The target is the Ragulator complex protein LAMTOR2 homolog from Rhabditida.

Target sequence: SIGTVMLRHRTLIEVLGQVNSAEVTGAMLFNREGVLLAYNGYGEGNAANVSAALISSIWEAFDKKGVAGGREDLKEVVIMCEDGVLGATKVANMLLALKATSAVQPGILRAKMHKLSEFLDEPLTQISKNI

Starting minibinder: MSAIEELAKIAEKSGGKIPFHAAFDFPVPPPLLEKFIKAGEEAIEKIKNENIKENAKEYVEEAKEDLKEGKPERALVIGLNREVLKKYGLIKS

Here is the predicted structure of the unmutated complex.
Amino acid sequence: SIGTVMLRHRTLIEVLGQVNSAEVTGAMLFNREGVLLAYNGYGEGNAANVSAALISSIWEAFDKKGVAGGREDLKEVVIMCEDGVLGATKVANMLLALKATSAVQPGILRAKMHKLSEFLDEPLTQISKNI
Amino acid sequence: MSAIEELAKIAEKSGGKIPFHAAFDFPVPPPLLEKFIKAGEEAIEKIKNENIKENAKEYVEEAKEDLKEGKPERALVIGLNREVLKKYGLIKS
């Protein structure tokens, strides 16, 4: 339906906010070019855009160049910095990323990322089919 | 030039803002996974934050389990350090 295809932006932001906890502090959804569709937990400013650009560049490198002599299907990346962790995975034709403090346990971050991607998969897939 | 080499160059050029360690989940042949594991173990020693170091160790241990089971689904480039990657033959320059 048109409503399902358009997936209201406010609802998407609220869904992204469901992962928030003491350790997982934000989430964002963006396309392969790094253009944000929605985010939660980033406040005002450019932080979400910078993260999205980095992650989309990682996927592009694997899509076009690969590692083992050909292009590889990158499923997931976890970027570990001294002050935080950023996890990302594919959902439909888009990318989903969660940010967390350095105190996060990896299994918790990955579980939240996978649950959210499972929830979003059908709605986002439906949008890509209907343009 | 490989995706890992390109990402290592990006990390170097970040001026320390992205001195990151990363785990990449993609299919990888066992001999290549062995090299990534060794490189990851060396890079882990450079991590200062104890929680991040523990996270990185867990990824290396998962990669070792994947290798034992014949399921090389993870390449774990912990610390995109060009010298370490070159040492283990993961990049040429």

None of these binders has been made or tested, so every structure and binding effect described is a prediction.

What does S2Q do, in the binder's N-terminal loop? Predicted affinity decreases. Serine only grazes target K65 and G66, and the longer glutamine merely adds a brush with V67, while binder I52 loses target C81. These contacts do not clearly explain the drop. The starting design remains the current lead.

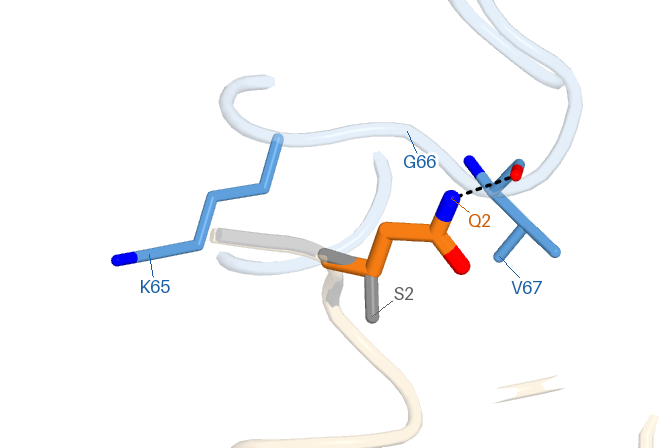
S2Q beside target K65, G66 and V67, with the old side chain gray, the new one orange and target residues blue. Each close-up shows one of several predicted models, with close polar atoms joined by dashes; the description keeps to bonds found in a majority of the models.

How does P19I fare, in the binder's first strand? Predicted binding is improved. Proline has no steady contact and no amide hydrogen to donate. Isoleucine makes a backbone hydrogen bond with target M80 and rests against C81 and E82. Binder K17 gains a backbone bond to target E82, while binder H21 and A23 lose theirs, suggesting that the strands pair in a shifted register. P19I is carried forward into the current lead.

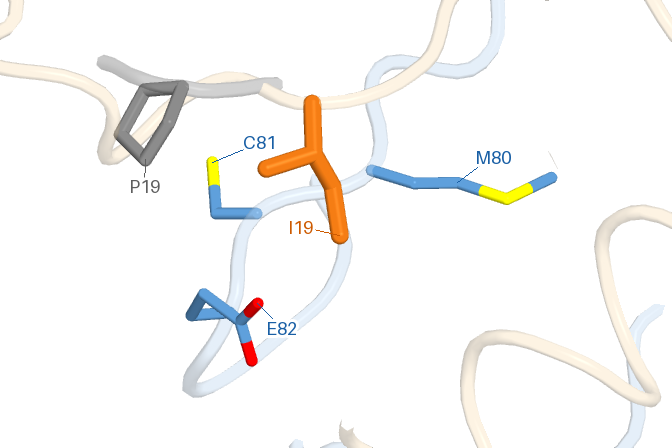
P19I with target M80, C81 and E82.

What follows from Y59F, which removes a hydroxyl in the binder's third helix? Predicted binding is weaker. The ring stays against target M80 and P106 but trades V78 for R110, and binder H21 loses target F62 and V77. Tyrosine may seat this helix better in the current lead, which keeps it.

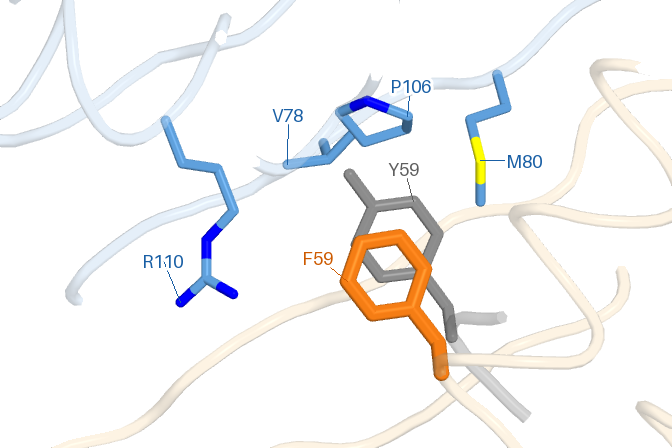
Y59F with target V78, M80, P106 and R110.

What about S2D+F20D+A22I+Y59I? Predicted affinity decreases sharply. Binder I59 keeps tyrosine's partners, but D20 gives up phenylalanine's backbone bond and close contact with target M80. I22 trades a backbone bond to target V78 for contact with V77 and I79, and D2 slips from target K65. A charge beside nonpolar M80 is a plausible cost, though the four swaps cannot be separated.

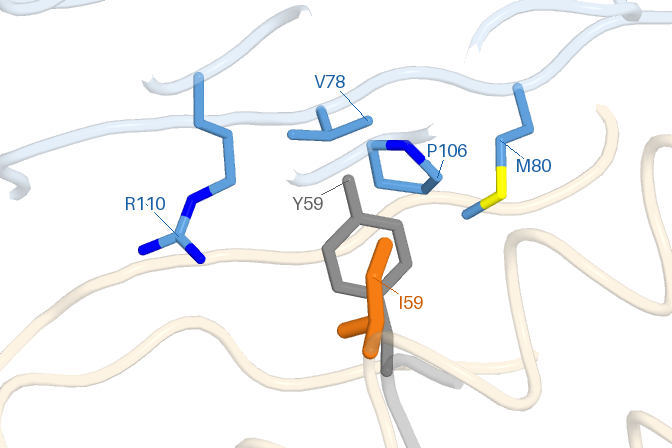
Y59I with target V78, M80, P106 and R110.

How does the binder respond to M1H+I10V+F26M+N51L? Predicted binding is much weaker. F26, in the loop after the first strand, lies against target F62, V67, E72 and L74, whereas methionine keeps only E72. The shorter V10 holds target L54 but loses S57 and I58. H1 remains peripheral, and L51 adds target A103. The loss of nonpolar contact at two sites probably outweighs that gain.

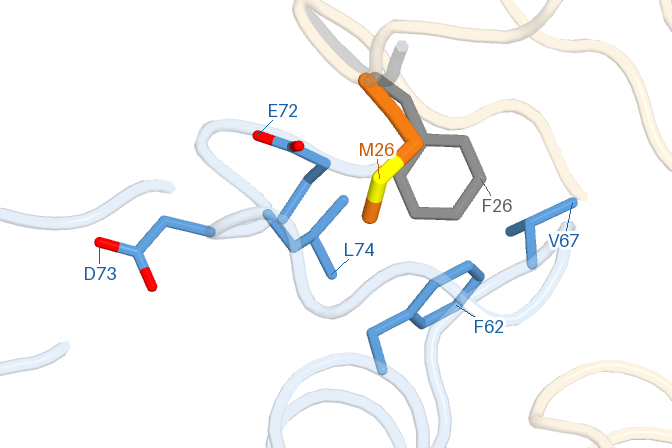
F26M with target F62, V67, E72, D73 and L74.

What is the effect of A3E, in the binder's first helix? The swap is predicted to be strongly deleterious. Alanine nestles against target K65 and G66 and shares a backbone hydrogen bond with G66. Glutamate touches K65 and V67 but loses that bond and forms no salt bridge with the lysine. The helix may need to approach more closely than glutamate allows.

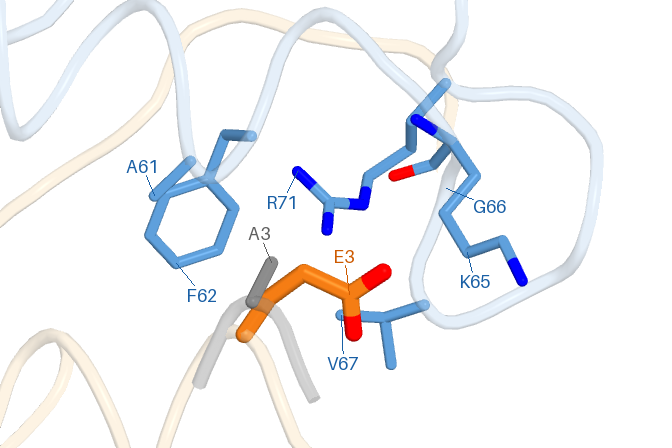
A3E with target A61, F62, K65, G66, V67 and R71.

And A3S, at the same position? Predicted affinity again falls steeply. Serine keeps target K65 and G66 and adds F62, but a side-chain hydrogen bond to G66 replaces the one between backbones. Farther away, binder K17 loses its bond to target E82. Small size is apparently not enough, and this spot may also need a nonpolar group.

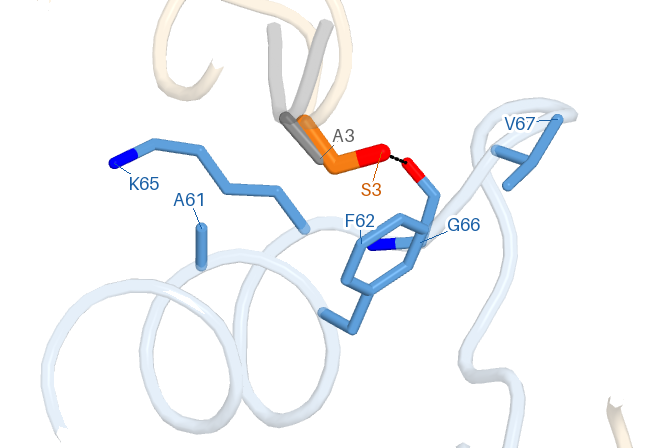
A3S with target A61, F62, K65, G66 and V67.

What happens with A56L, in the binder's third helix? It is expected to reduce affinity greatly. Leucine turns alanine's glancing contact with target M80 into a firm one, and the binder's strand gains contacts too. However, binder A3 loses its snug fit against target K65 and G66, and L7 loses target F62. The extra bulk may tilt the binder, tightening one side of the interface at the other's expense.

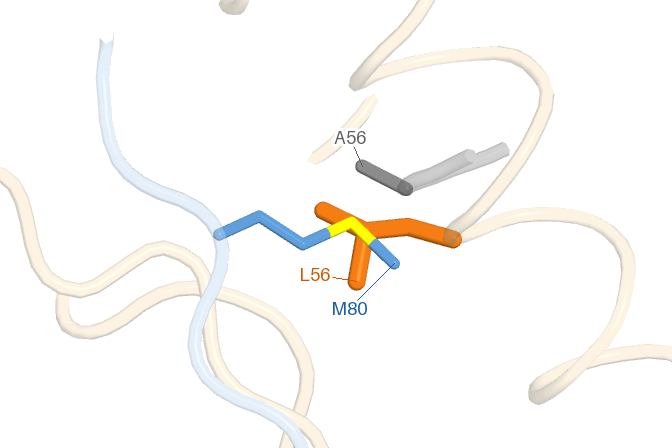
A56L beside target M80.

How does L32G play out, in the binder's second helix? Predicted binding is reduced. Leucine covers target A68, whereas glycine has no lasting contact, and the binder's first helix sheds some contacts as well. Glycine also tends to destabilize helices, which could add to the cost.

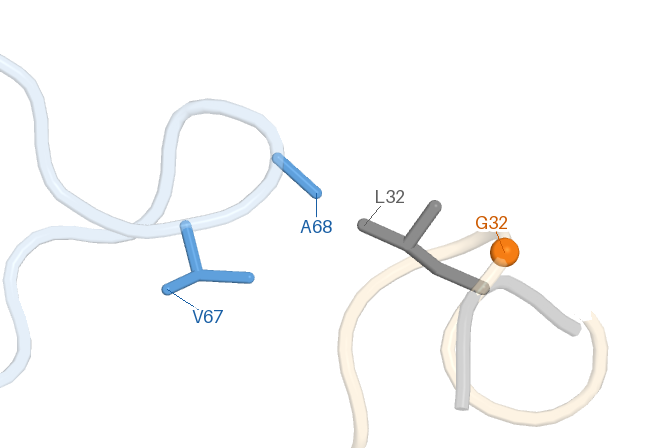
L32G with target V67 and A68.

What comes of I4H+E6Y+F20D+P27E? Together they are predicted to be strongly deleterious. Binder E6 forms a salt bridge with target K65 and touches A61, and tyrosine abandons both for a hydrogen bond to S57. D20 retains the backbone bond to target M80 but not the close contact. H4 still meets target V67, and E27 stays marginal. The lost salt bridge is one suspect among several.

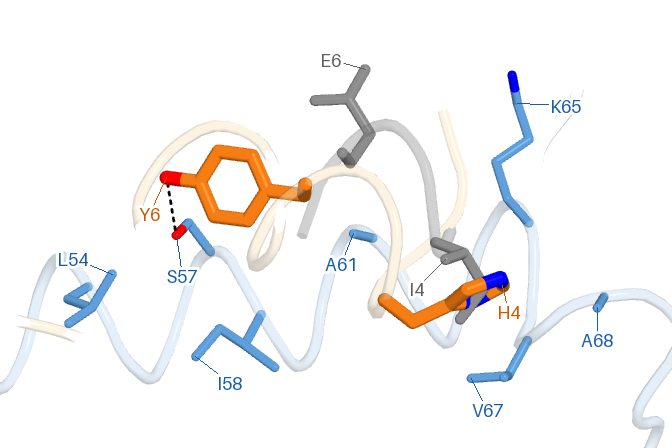
E6Y and I4H with target L54, S57, I58, A61, K65, V67 and A68.

What does I10E do, farther along the binder's first helix? Predicted affinity decreases. Isoleucine lies across target L54, S57 and I58, while glutamate settles on none of them. This largely hydrophobic patch offers no positive partner, so it probably cannot repay the cost of stripping water from a carboxylate.

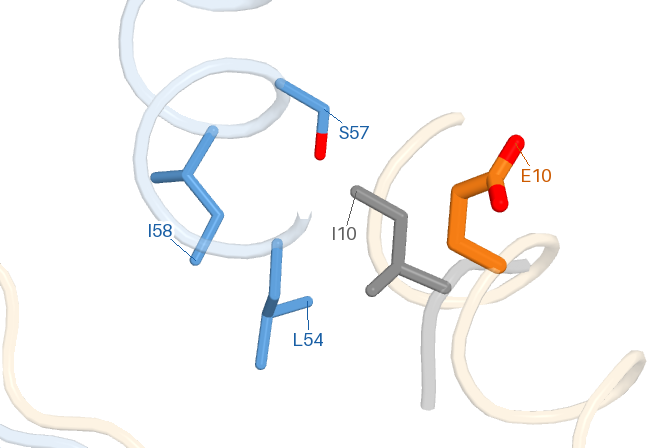
I10E with target L54, S57 and I58.

What is the result of I19S+A22K+F26L+F36V? Predicted binding is far weaker, and no reliable bound arrangement emerges, so the new contacts are unknown. In the current lead, binder I19 and A22 pair with the target's strand, while F26 and F36 both cover target V67. Trimming three hydrophobic side chains and adding a charge may remove too much support at once.

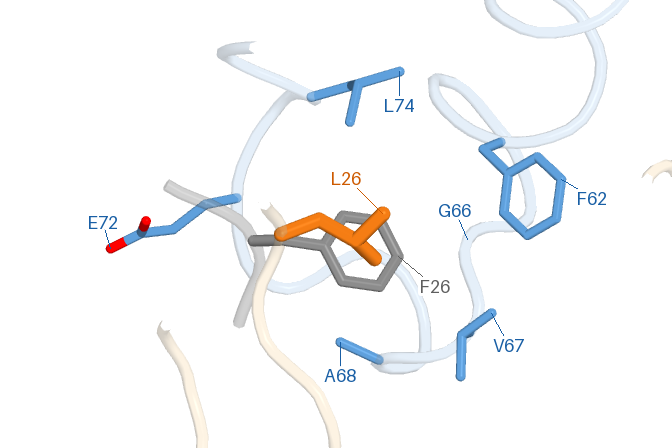
F26L in an uncertain model, with target F62, G66, V67, A68, E72 and L74.

How does M1F+A22Y+D25E+E58K compare? Predicted binding is reduced. Binder E25 adds a salt bridge to aspartate's contact with target K75. Y22 keeps the backbone bond to target V78, K58 still meets target P106, and F1 only skims target V67. Apart from binder I18 losing target I79, the contacts give little reason for the decline.

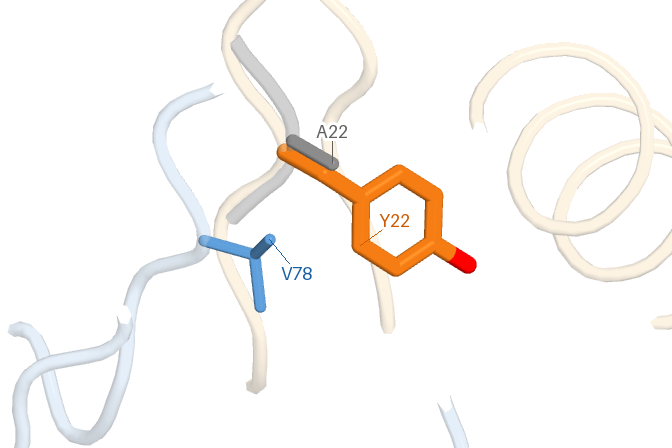
A22Y beside target V78.

What does A3L+I19L+F20Y+A23F bring? The combination is expected to reduce affinity substantially. Binder L3 reaches target A61 and F62 but, like glutamate and serine, lacks alanine's backbone-to-backbone bond with G66. L19 stays bonded to target M80 yet loses C81 and E82, Y20 lets go of M80, and F23 makes only faint contact. Both helix and strand seem less well seated, with no single swap isolated as the cause.

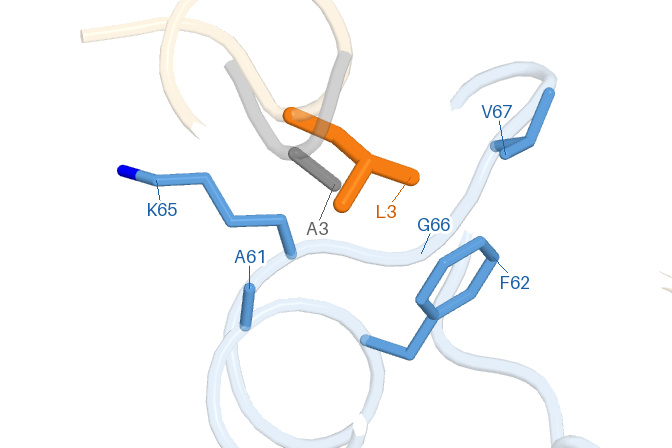
A3L with target A61, F62, K65, G66 and V67.

Where does M1Q+D25N+N49L+E58R leave the design? Predicted affinity decreases markedly. Binder N49, in a loop, hydrogen-bonds to the backbone of target E82, which leucine can touch but cannot bond with through its side chain. Neutral N25 drifts from target K75, while R58 keeps target P106 and Q1 stays at the fringe. The two weakened polar contacts may both contribute.

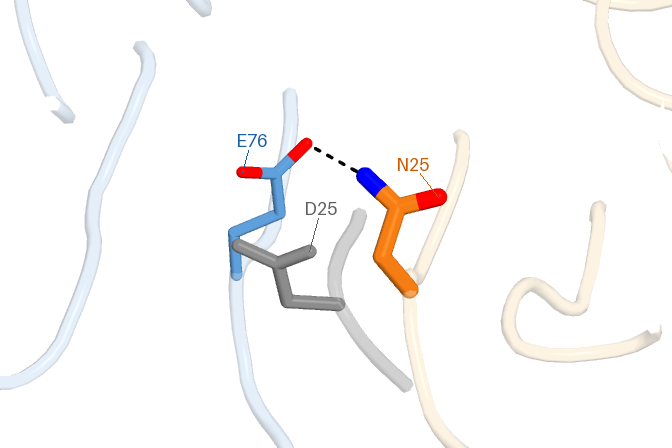
D25N near target E76, with the old binder superimposed on the new pose.

What happens with S2D+L7Y+A22L+N49K? Predicted binding is much weaker. Binder K49 replaces the hydrogen bond to target E82 with a salt bridge. Meanwhile Y7 keeps target I58 but loses F62, L22 forfeits the backbone bond to target V78, and D2 loosens from target K65. The new charge pair does not appear to offset the poorer fit elsewhere.

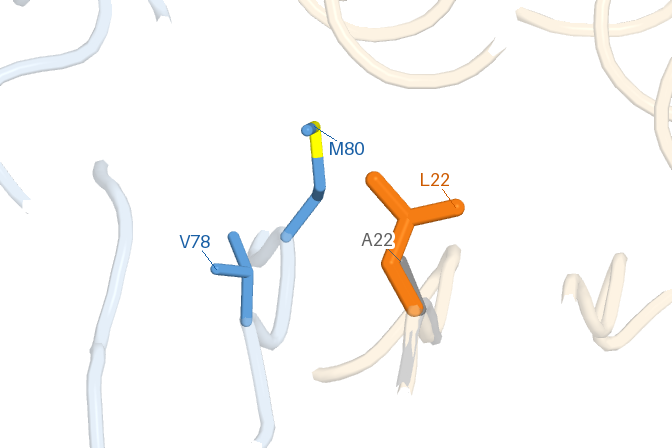
A22L with target V78 and M80.

What is the effect of A23L+F26E+N55Q+Y59F? Predicted binding is much stronger, making this the current lead. Where alanine hardly reaches the target, binder L23 forms backbone bonds with K75 and E76 and leans on E76. Q55 gives up target M80 but bonds to the backbone of S102 as well as V104. F59 keeps target M80 and P106 and loses V78.

E26 has no steady contact, but binder F24 now occupies the site F26 held, against target F62, V67, E72 and L74. This suggests that the strand has shifted again. No swap can be credited individually, and since Y59F alone is predicted to be deleterious, it may be either tolerated or helpful in this new setting.

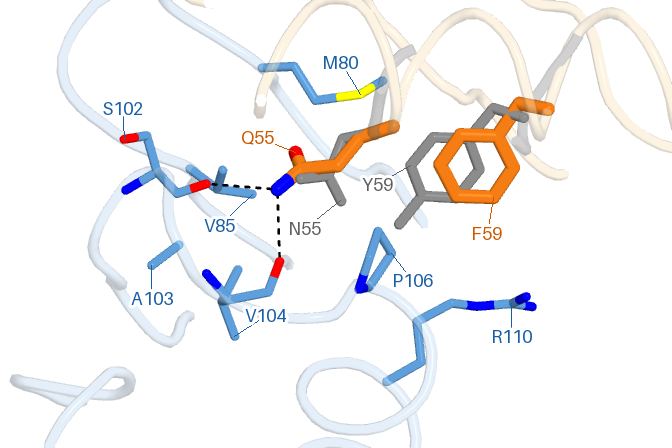
N55Q and Y59F with target M80, V85, S102, A103, V104, P106 and R110.

That round gives the best design overall, which carries P19I+A23L+F26E+N55Q+Y59F and has a confidently modelled interface, with predicted binding far stronger than at the start.

Final sequence: MSAIEELAKIAEKSGGKIIFHALFDEPVPPPLLEKFIKAGEEAIEKIKNENIKEQAKEFVEEAKEDLKEGKPERALVIGLNREVLKKYGLIKS

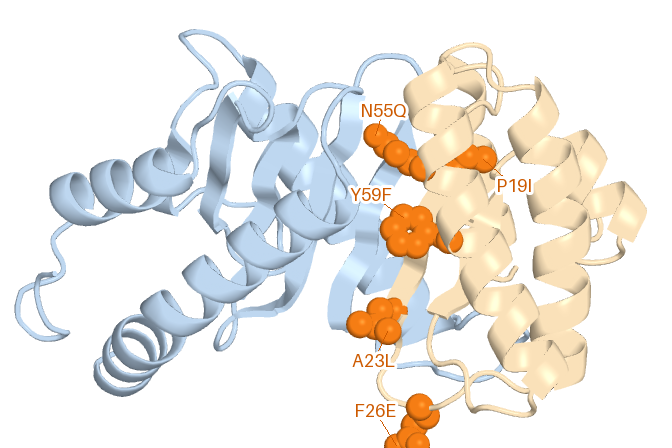
The final complex, with the target pale blue, the binder pale orange and side chains that differ from the start shown as orange spheres.

The predictions favor a binder strand that pairs with the target backbone from D73 to M80, here through binder I19, H21, L23 and D25. Position 19 does better with isoleucine than with proline. Aromatic side chains should cover the neighboring hydrophobic surface, with binder F20 on target I58, V77 and I79, and a phenylalanine at 24 or 26, depending on register, on target F62, V67 and L74.

Beside the strand, the predictions favor alanine at binder position 3, close against target G66, and nonpolar residues at 4, 7, 10, 32 and 36. Binder E6 supplies a salt bridge to target K65. At the other end, the best design uses the amides of binder N49 and Q55 to bond with target E82, S102 and V104, while binder I52 and an aromatic ring at 59 cover target M80.

The predictions argue against a larger or polar residue at binder position 3, leucine's bulk at 56, a carboxylate at 10 and glycine at 32. Aspartate at 20 also looks unfavorable, though it appears only alongside other swaps. An added contact or salt bridge is not in itself expected to enhance affinity, especially when the strand or first helix loses its seating in exchange.